# A nanobody against a helical surface of ParA

The target was a sequence from the chromosome partitioning protein ParA of Gammaproteobacteria, possibly a single domain of it. The binder was a nanobody (VHH) of 116 residues. Every structure and outcome reported here came from computer prediction, with nothing measured.

Target sequence: MFAKLKHLFQSEKTPERPVNENSEEAESLQAEITRLESGLQNNPADTGIQKQLMVKYTQAVKIFSAYKPYRHRVDDIFMRMDELRNTIRKNI

Starting nanobody: QVQLVESGGGLVRTGGSLRLSCAASGSTLSDYMVKWYRQAPGLQREWIATIFTDGFVVYASSVEGRFTGSRENEETVYLYLNNLEPEDTAVYYCEVEDPDTLEGYWGQGTQVTVSS

Residues were numbered sequentially along each chain, without an antibody numbering scheme.

The site lay on the target's helices. It combined nonpolar side chains such as V61, V74, F78 and I88 with the basic K62, R71, R85 and R89 and the acidic D75 and D82. In the starting model, the nanobody's CDR2 covered the target from T58 to S65, its framework and CDR1 met the stretch from R71 to R85, and its CDR3 reached R85, I88 and R89.

Each trial made one substitution in the working design, meaning the best design up to that point, and was compared with it.

## CDR2 and the base of CDR3

Trial 1 changed V to H at position 57, in CDR2, giving a binder predicted to be on par with the working design. Neither valine nor histidine made lasting contact with the target, although the binder's neighbouring F56 and V58 both did. The pose moved, but the exchange of a nonpolar side chain for a polar ring appeared to be tolerated. Valine was kept.

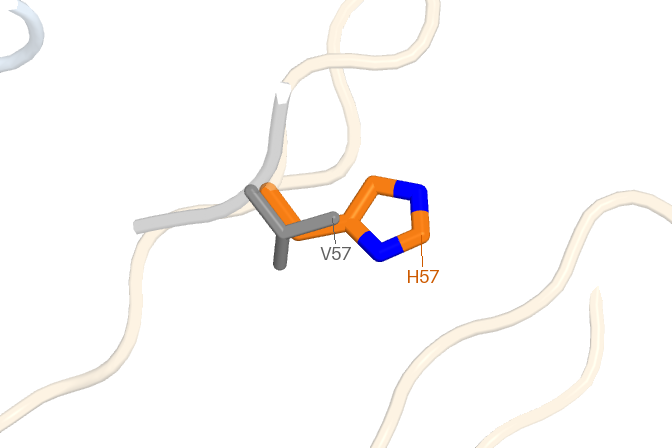
V to H at binder position 57, with no target residue near enough to draw; close-ups show the old side chain in gray, the new one in orange and target residues in blue. In every panel, a dashed line is a polar contact in that particular model; the description keeps to bonds found in a majority of the models.

Trial 2 changed G to T at position 104, in CDR3, and predicted binding was judged worse. The glycine had only grazed the target's R89, and the threonine variant could not be placed on the target with confidence. A side chain branched next to the backbone may have restricted the loop, but there were no reliable contacts to test that idea. Glycine stayed.

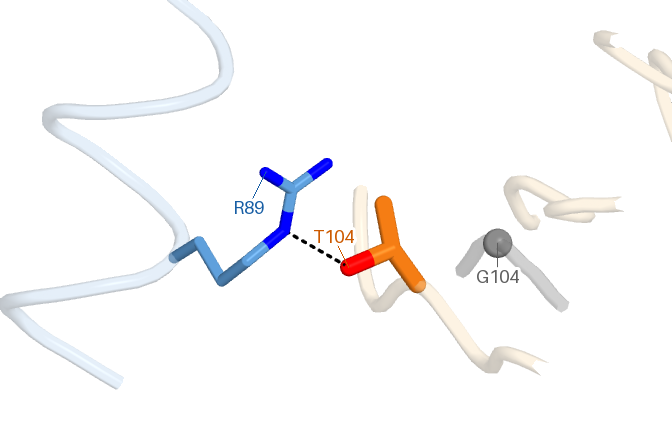
G to T at binder position 104, shown with the target's R89.

In trial 3, the model indicated that F to L at position 52 probably impaired recognition of the target. The phenylalanine, in CDR2, had rested against the target's T58 and K62, whereas the leucine variant had no dependable pose. Leucine is also hydrophobic, so the missing feature may have been the broad, flat ring, which can lie along the hydrocarbon part of a lysine. The substitution was dropped.

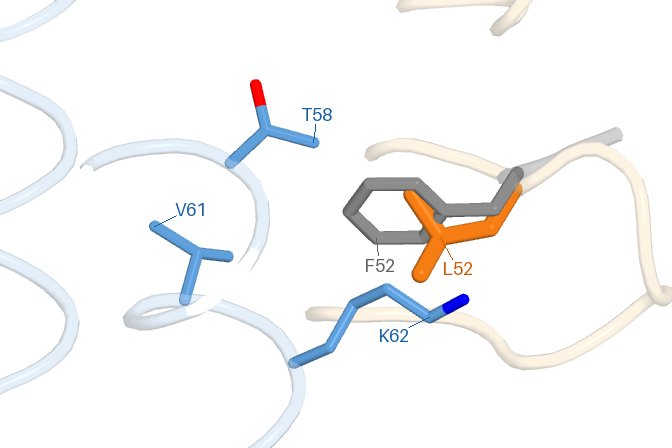
F to L at binder position 52, with the variant overlaid on the earlier design's pose beside the target's T58, V61 and K62.

## CDR1 opposite the target's F78 and R85

Trial 4 changed K to A at position 35, which on this prediction would make binding much stronger. The lysine, in CDR1, had leaned on the target's F78 while carrying its positive charge close to the target's R85. Alanine made no persistent contact, and the binder settled into a shifted pose. Relief from charge repulsion probably outweighed the lost packing, suggesting that a residue can touch the target and still be a net cost. The A35 variant became the working design.

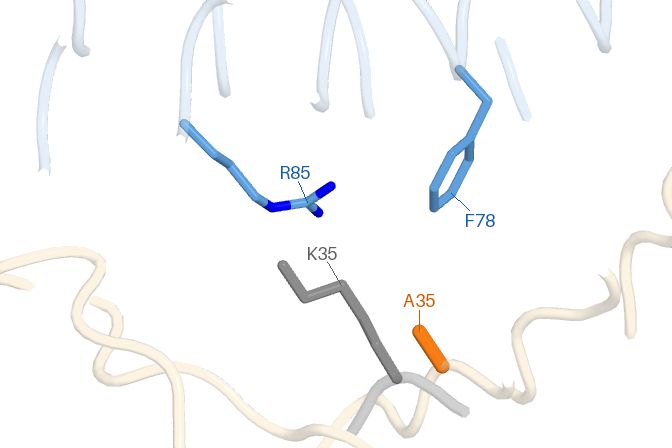
K to A at binder position 35, shown with the target's F78 and R85.

Trial 5 changed A to H at position 35, and the result was likely a better binder than the working design. Where alanine had made no stable contact, histidine packed against the target's F78. Histidine is mostly uncharged at neutral pH, so it plausibly restored packing on the aromatic ring without bringing back the repulsion from R85. H35 was carried forward.

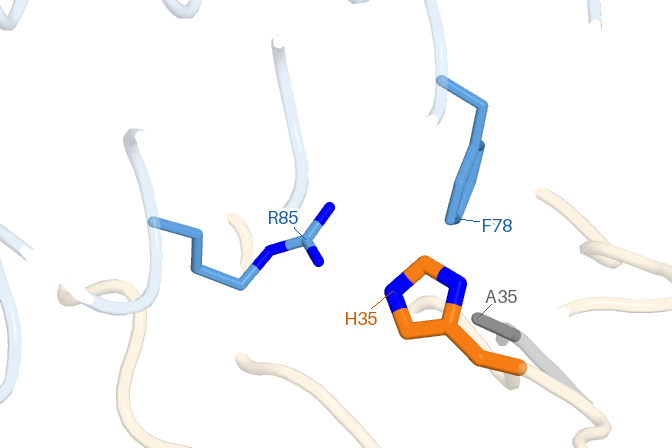
A to H at binder position 35, shown with the target's F78 and R85.

## The loops facing the target's K62 and R89

Trial 6 changed F to P at position 52, and the variant's predicted binding was rated far worse. The phenylalanine's contacts with the target's T58 and K62 disappeared, proline replaced neither, and the pose changed. Nearby, the binder's D54 lost its salt bridge to the target's K62, and the binder's V58 came away from the target's S65. A new salt bridge from the binder's E95 to the target's R85 did not compensate. Proline both removed the aromatic ring and constrained the backbone, which may explain why the disruption spread along CDR2. Phenylalanine was retained.

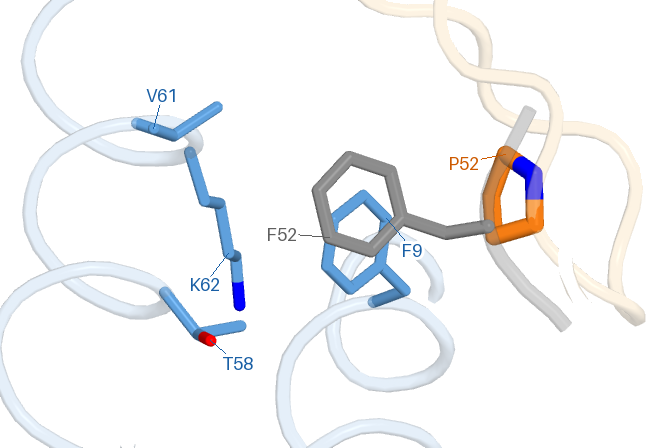
F to P at binder position 52, shown with the target's F9, T58, V61 and K62.

In trial 7, according to the model, G to D at position 104 probably impaired recognition severely. Unlike glycine, the aspartate lay firmly against the target's R89 and formed a salt bridge with it. However, the binder's E95 lost its own bridge to R89, and the binder's Y37 switched its hydrogen bond from the target's D82 to R85. The added acid seemed to compete for an arginine that already had a partner, so an attractive local pairing came at the expense of the existing network. It was not adopted.

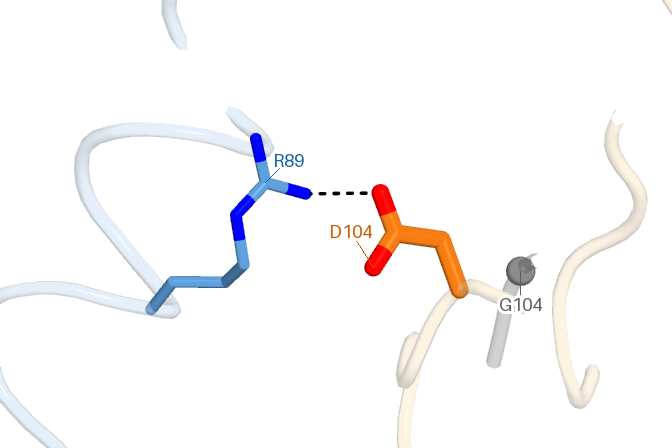
G to D at binder position 104, shown with the target's R89.

Trial 8 changed L to W at position 102, in CDR3, which was predicted to strengthen binding. In the working design, leucine touched the target's M54 and I88, and its backbone was hydrogen bonded to R89. Tryptophan preserved all of this and also reached the target's K51. Elsewhere, the binder's M33 gained contact with the target's T58, and the binder's Y37 with F78. The larger ring probably covered this nonpolar patch more fully and may have helped seat the rest of the binder. W102 joined H35 in the working design.

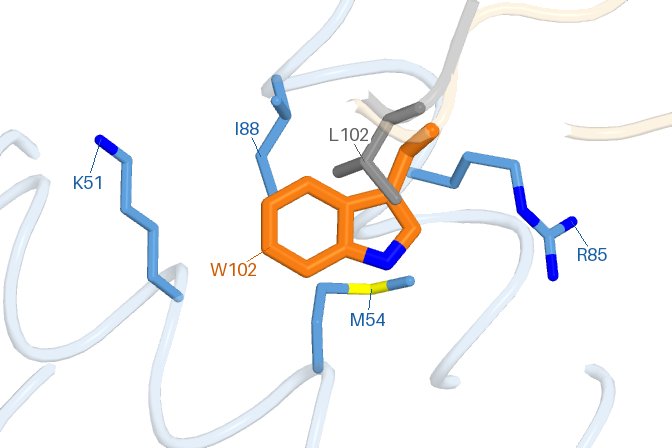
L to W at binder position 102, shown with the target's K51, M54, R85 and I88.

## Around the target's R85

Trial 9 changed G to K at position 104, yielding what was likely a far poorer binder than the working design. In place of glycine's marginal contact with the target's R89, lysine lay against R85, bringing like charges together, and hydrogen bonded to the target's N86. The binder's H35 and E95 gained a hydrogen bond and a salt bridge to R85, respectively. But R89 lost both its salt bridge with E95 and its hydrogen bond to the W102 backbone, and the binder's M33 left T58. Repulsion and the weakened hold on R89 were both plausible causes. The substitution was discarded.

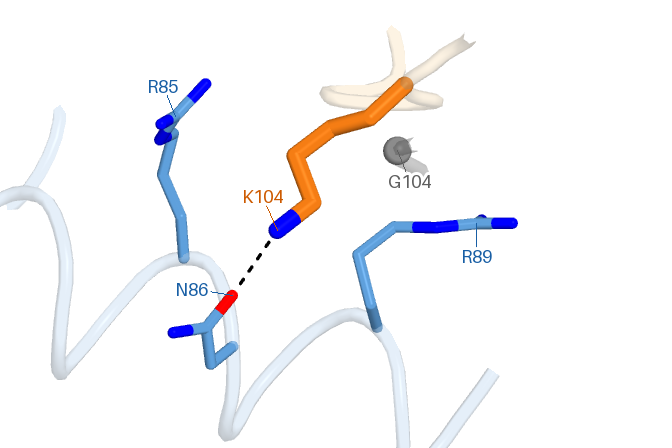
G to K at binder position 104, shown with the target's R85, N86 and R89.

Trial 10 changed H to K at position 35, restoring the starting residue, and computed binding was judged far worse. Histidine had packed on the target's F78, while the lysine variant gave no trustworthy pose from which to read contacts. The result agreed with the earlier inference that a positive charge here was unfavorable beside the target's R85, even with W102 in place. H35 stayed.

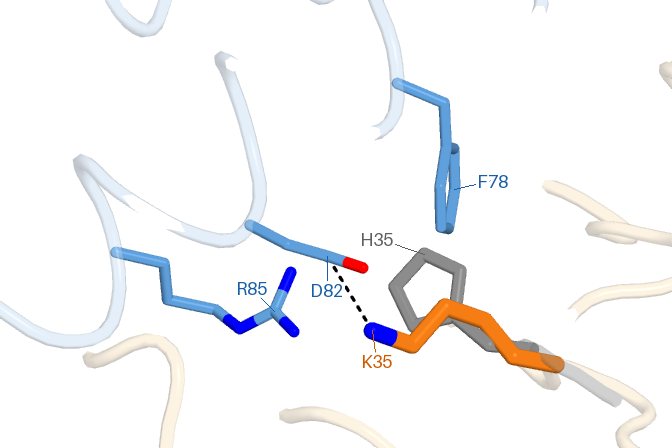
H to K at binder position 35, shown with the target's F78, D82 and R85.

## CDR2 along the target's K62

In trial 11, the model suggested that F to V at position 56 left recognition of the target intact. The phenylalanine touched the target's K62 and A66, and the smaller valine reached only K62. The contact with A66 therefore seemed to contribute little. The working design was unchanged.

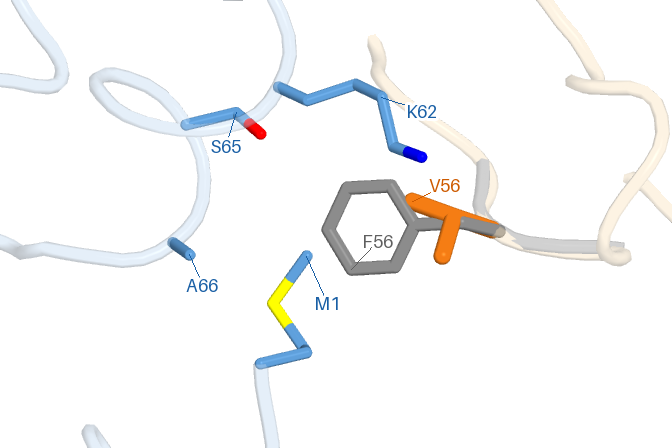
F to V at binder position 56, shown with the target's M1, K62, S65 and A66.

Trial 12 changed F to L at position 56, which on this prediction would make binding no different. Leucine likewise held on to the target's K62 and gave up A66. The binder's Y37 gained packing against the target's D82, while its M33 lost contact with T58. The same exchange had lowered predicted binding at position 52, so two phenylalanines beside the same target lysine apparently had different requirements. F56 was kept.

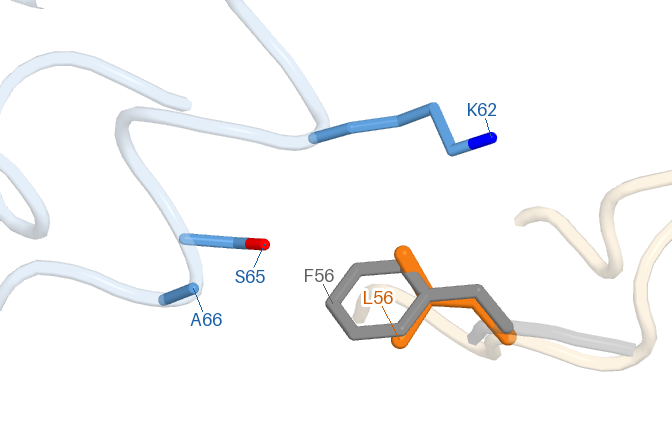
F to L at binder position 56, shown with the target's K62, S65 and A66.

Trial 13 changed F to K at position 56, giving a binder expected to be about level with the working design. Lysine also lost the target's A66 but still lay against K62, despite sharing its charge. The binder's Y37 packed on the target's D82, and its E97 gained a salt bridge to R89. The lysines may have touched through their hydrocarbon stems with their charged tips apart in solvent, which would fit a permissive position at the rim of the interface. The substitution was not taken up.

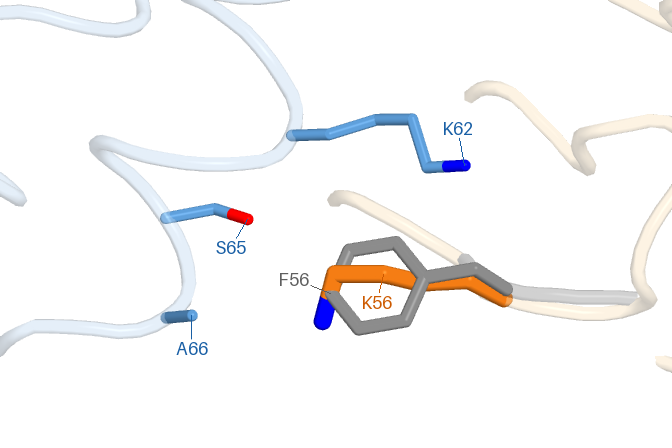
F to K at binder position 56, shown with the target's K62, S65 and A66.

Trial 14 changed F to W at position 52, and predicted binding was judged equivalent. By this stage the phenylalanine touched only the target's K62, whereas tryptophan spanned T58, V61 and K62. The binder's E97 gained a salt bridge to the target's R89, but its M33 lost T58, so some packing merely changed hands. Alongside the leucine and proline results, this suggested that the position needed an aromatic ring but gained nothing from a larger one. F52 remained.

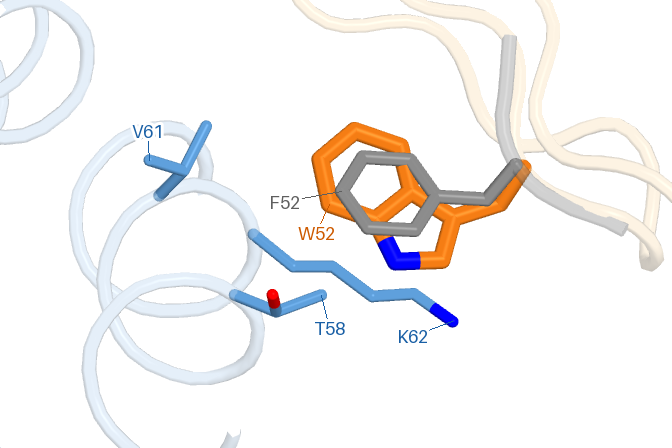
F to W at binder position 52, shown with the target's T58, V61 and K62.

## The CDR3 loop

In trial 15, G to Y at position 104 probably preserved recognition of the target, as modelled. Tyrosine lay against the target's R89, which glycine had only brushed. The binder's H35 gained a hydrogen bond to the target's R85, and its E95 and E97 gained salt bridges to R85 and R89, respectively, while its Y37 lost the hydrogen bond to D82.

Because so large a residue was tolerated, bulk alone could not explain the earlier results at this position. Unlike aspartate and lysine, tyrosine spared the bridge between E95 and R89, which may have mattered, although the threonine result remained unexplained. Glycine was kept.

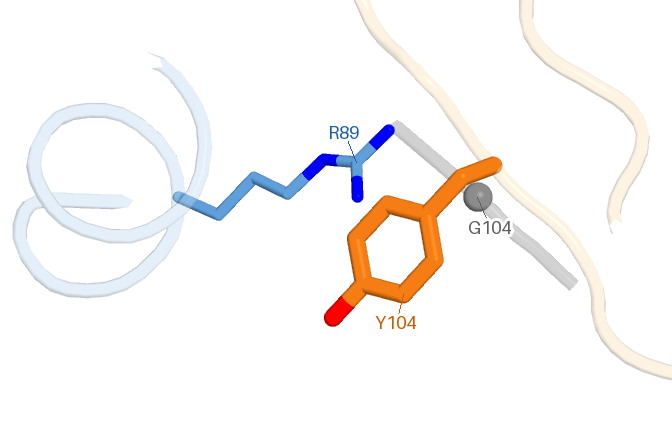
G to Y at binder position 104, shown with the target's R89.

Trial 16 changed T to V at position 101, which was predicted to make no real difference to binding. Neither of these similarly shaped side chains engaged the target consistently. The binder's H35 gained a hydrogen bond and its E95 a salt bridge to the target's R85, again with no computed benefit. Threonine stayed.

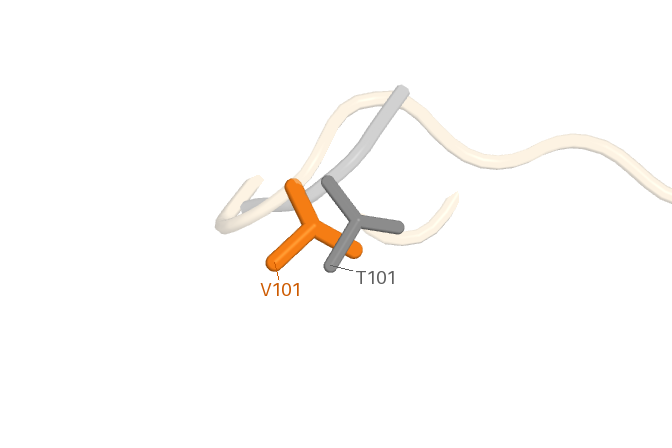
T to V at binder position 101, with no target residue near enough to draw.

## What the target wanted from a binder

The best design overall came from trial 8 and differed from the start by K to H at position 35 and L to W at position 102. Its modelled interface was confident, and its predicted binding was far better than that of the starting nanobody.

Final nanobody: QVQLVESGGGLVRTGGSLRLSCAASGSTLSDYMVHWYRQAPGLQREWIATIFTDGFVVYASSVEGRFTGSRENEETVYLYLNNLEPEDTAVYYCEVEDPDTWEGYWGQGTQVTVSS

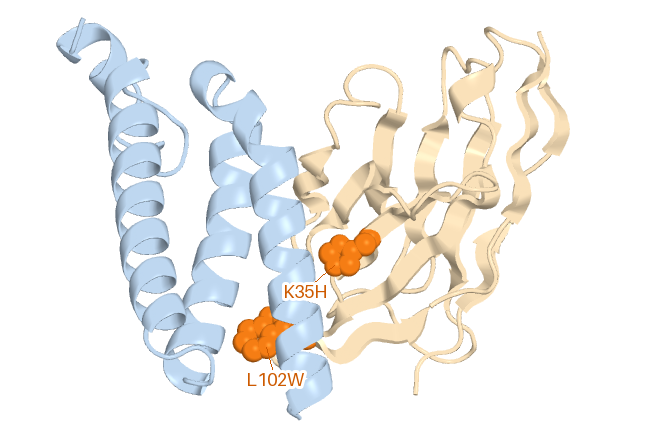
The whole final complex, with the target in pale blue, the binder in pale orange and the side chains that differ from the start as orange spheres.

The predictions favored rings at three binder positions. Position 35 did best with a largely neutral histidine against the target's F78. Position 102 did better with tryptophan than with leucine across the target's K51, M54 and I88. Position 52 called for phenylalanine or tryptophan against the target's K62. Positions 56, 57 and 101 accepted every substitution tried, and position 104 suited glycine or tyrosine.

Other contacts supported the final model but were never tested by substitution. The binder's acidic D54, E64, E95 and E97 paired with the target's K62, R71, R89 and R85, respectively. Its Y37 and W47 packed on the target's F78, with W47 also covering V74, while Y37 and S61 hydrogen bonded to the target's D82 and D75. Its M33 rested on the target's T58, and its V58 on V61 and S65.

The predictions argued against lysine at position 35, leucine or proline at position 52, and threonine, aspartate or lysine at position 104. More broadly, they favored covering the target's nonpolar patches while keeping positive charge away from its R85 and leaving the salt bridge from the binder's E95 to the target's R89 undisturbed.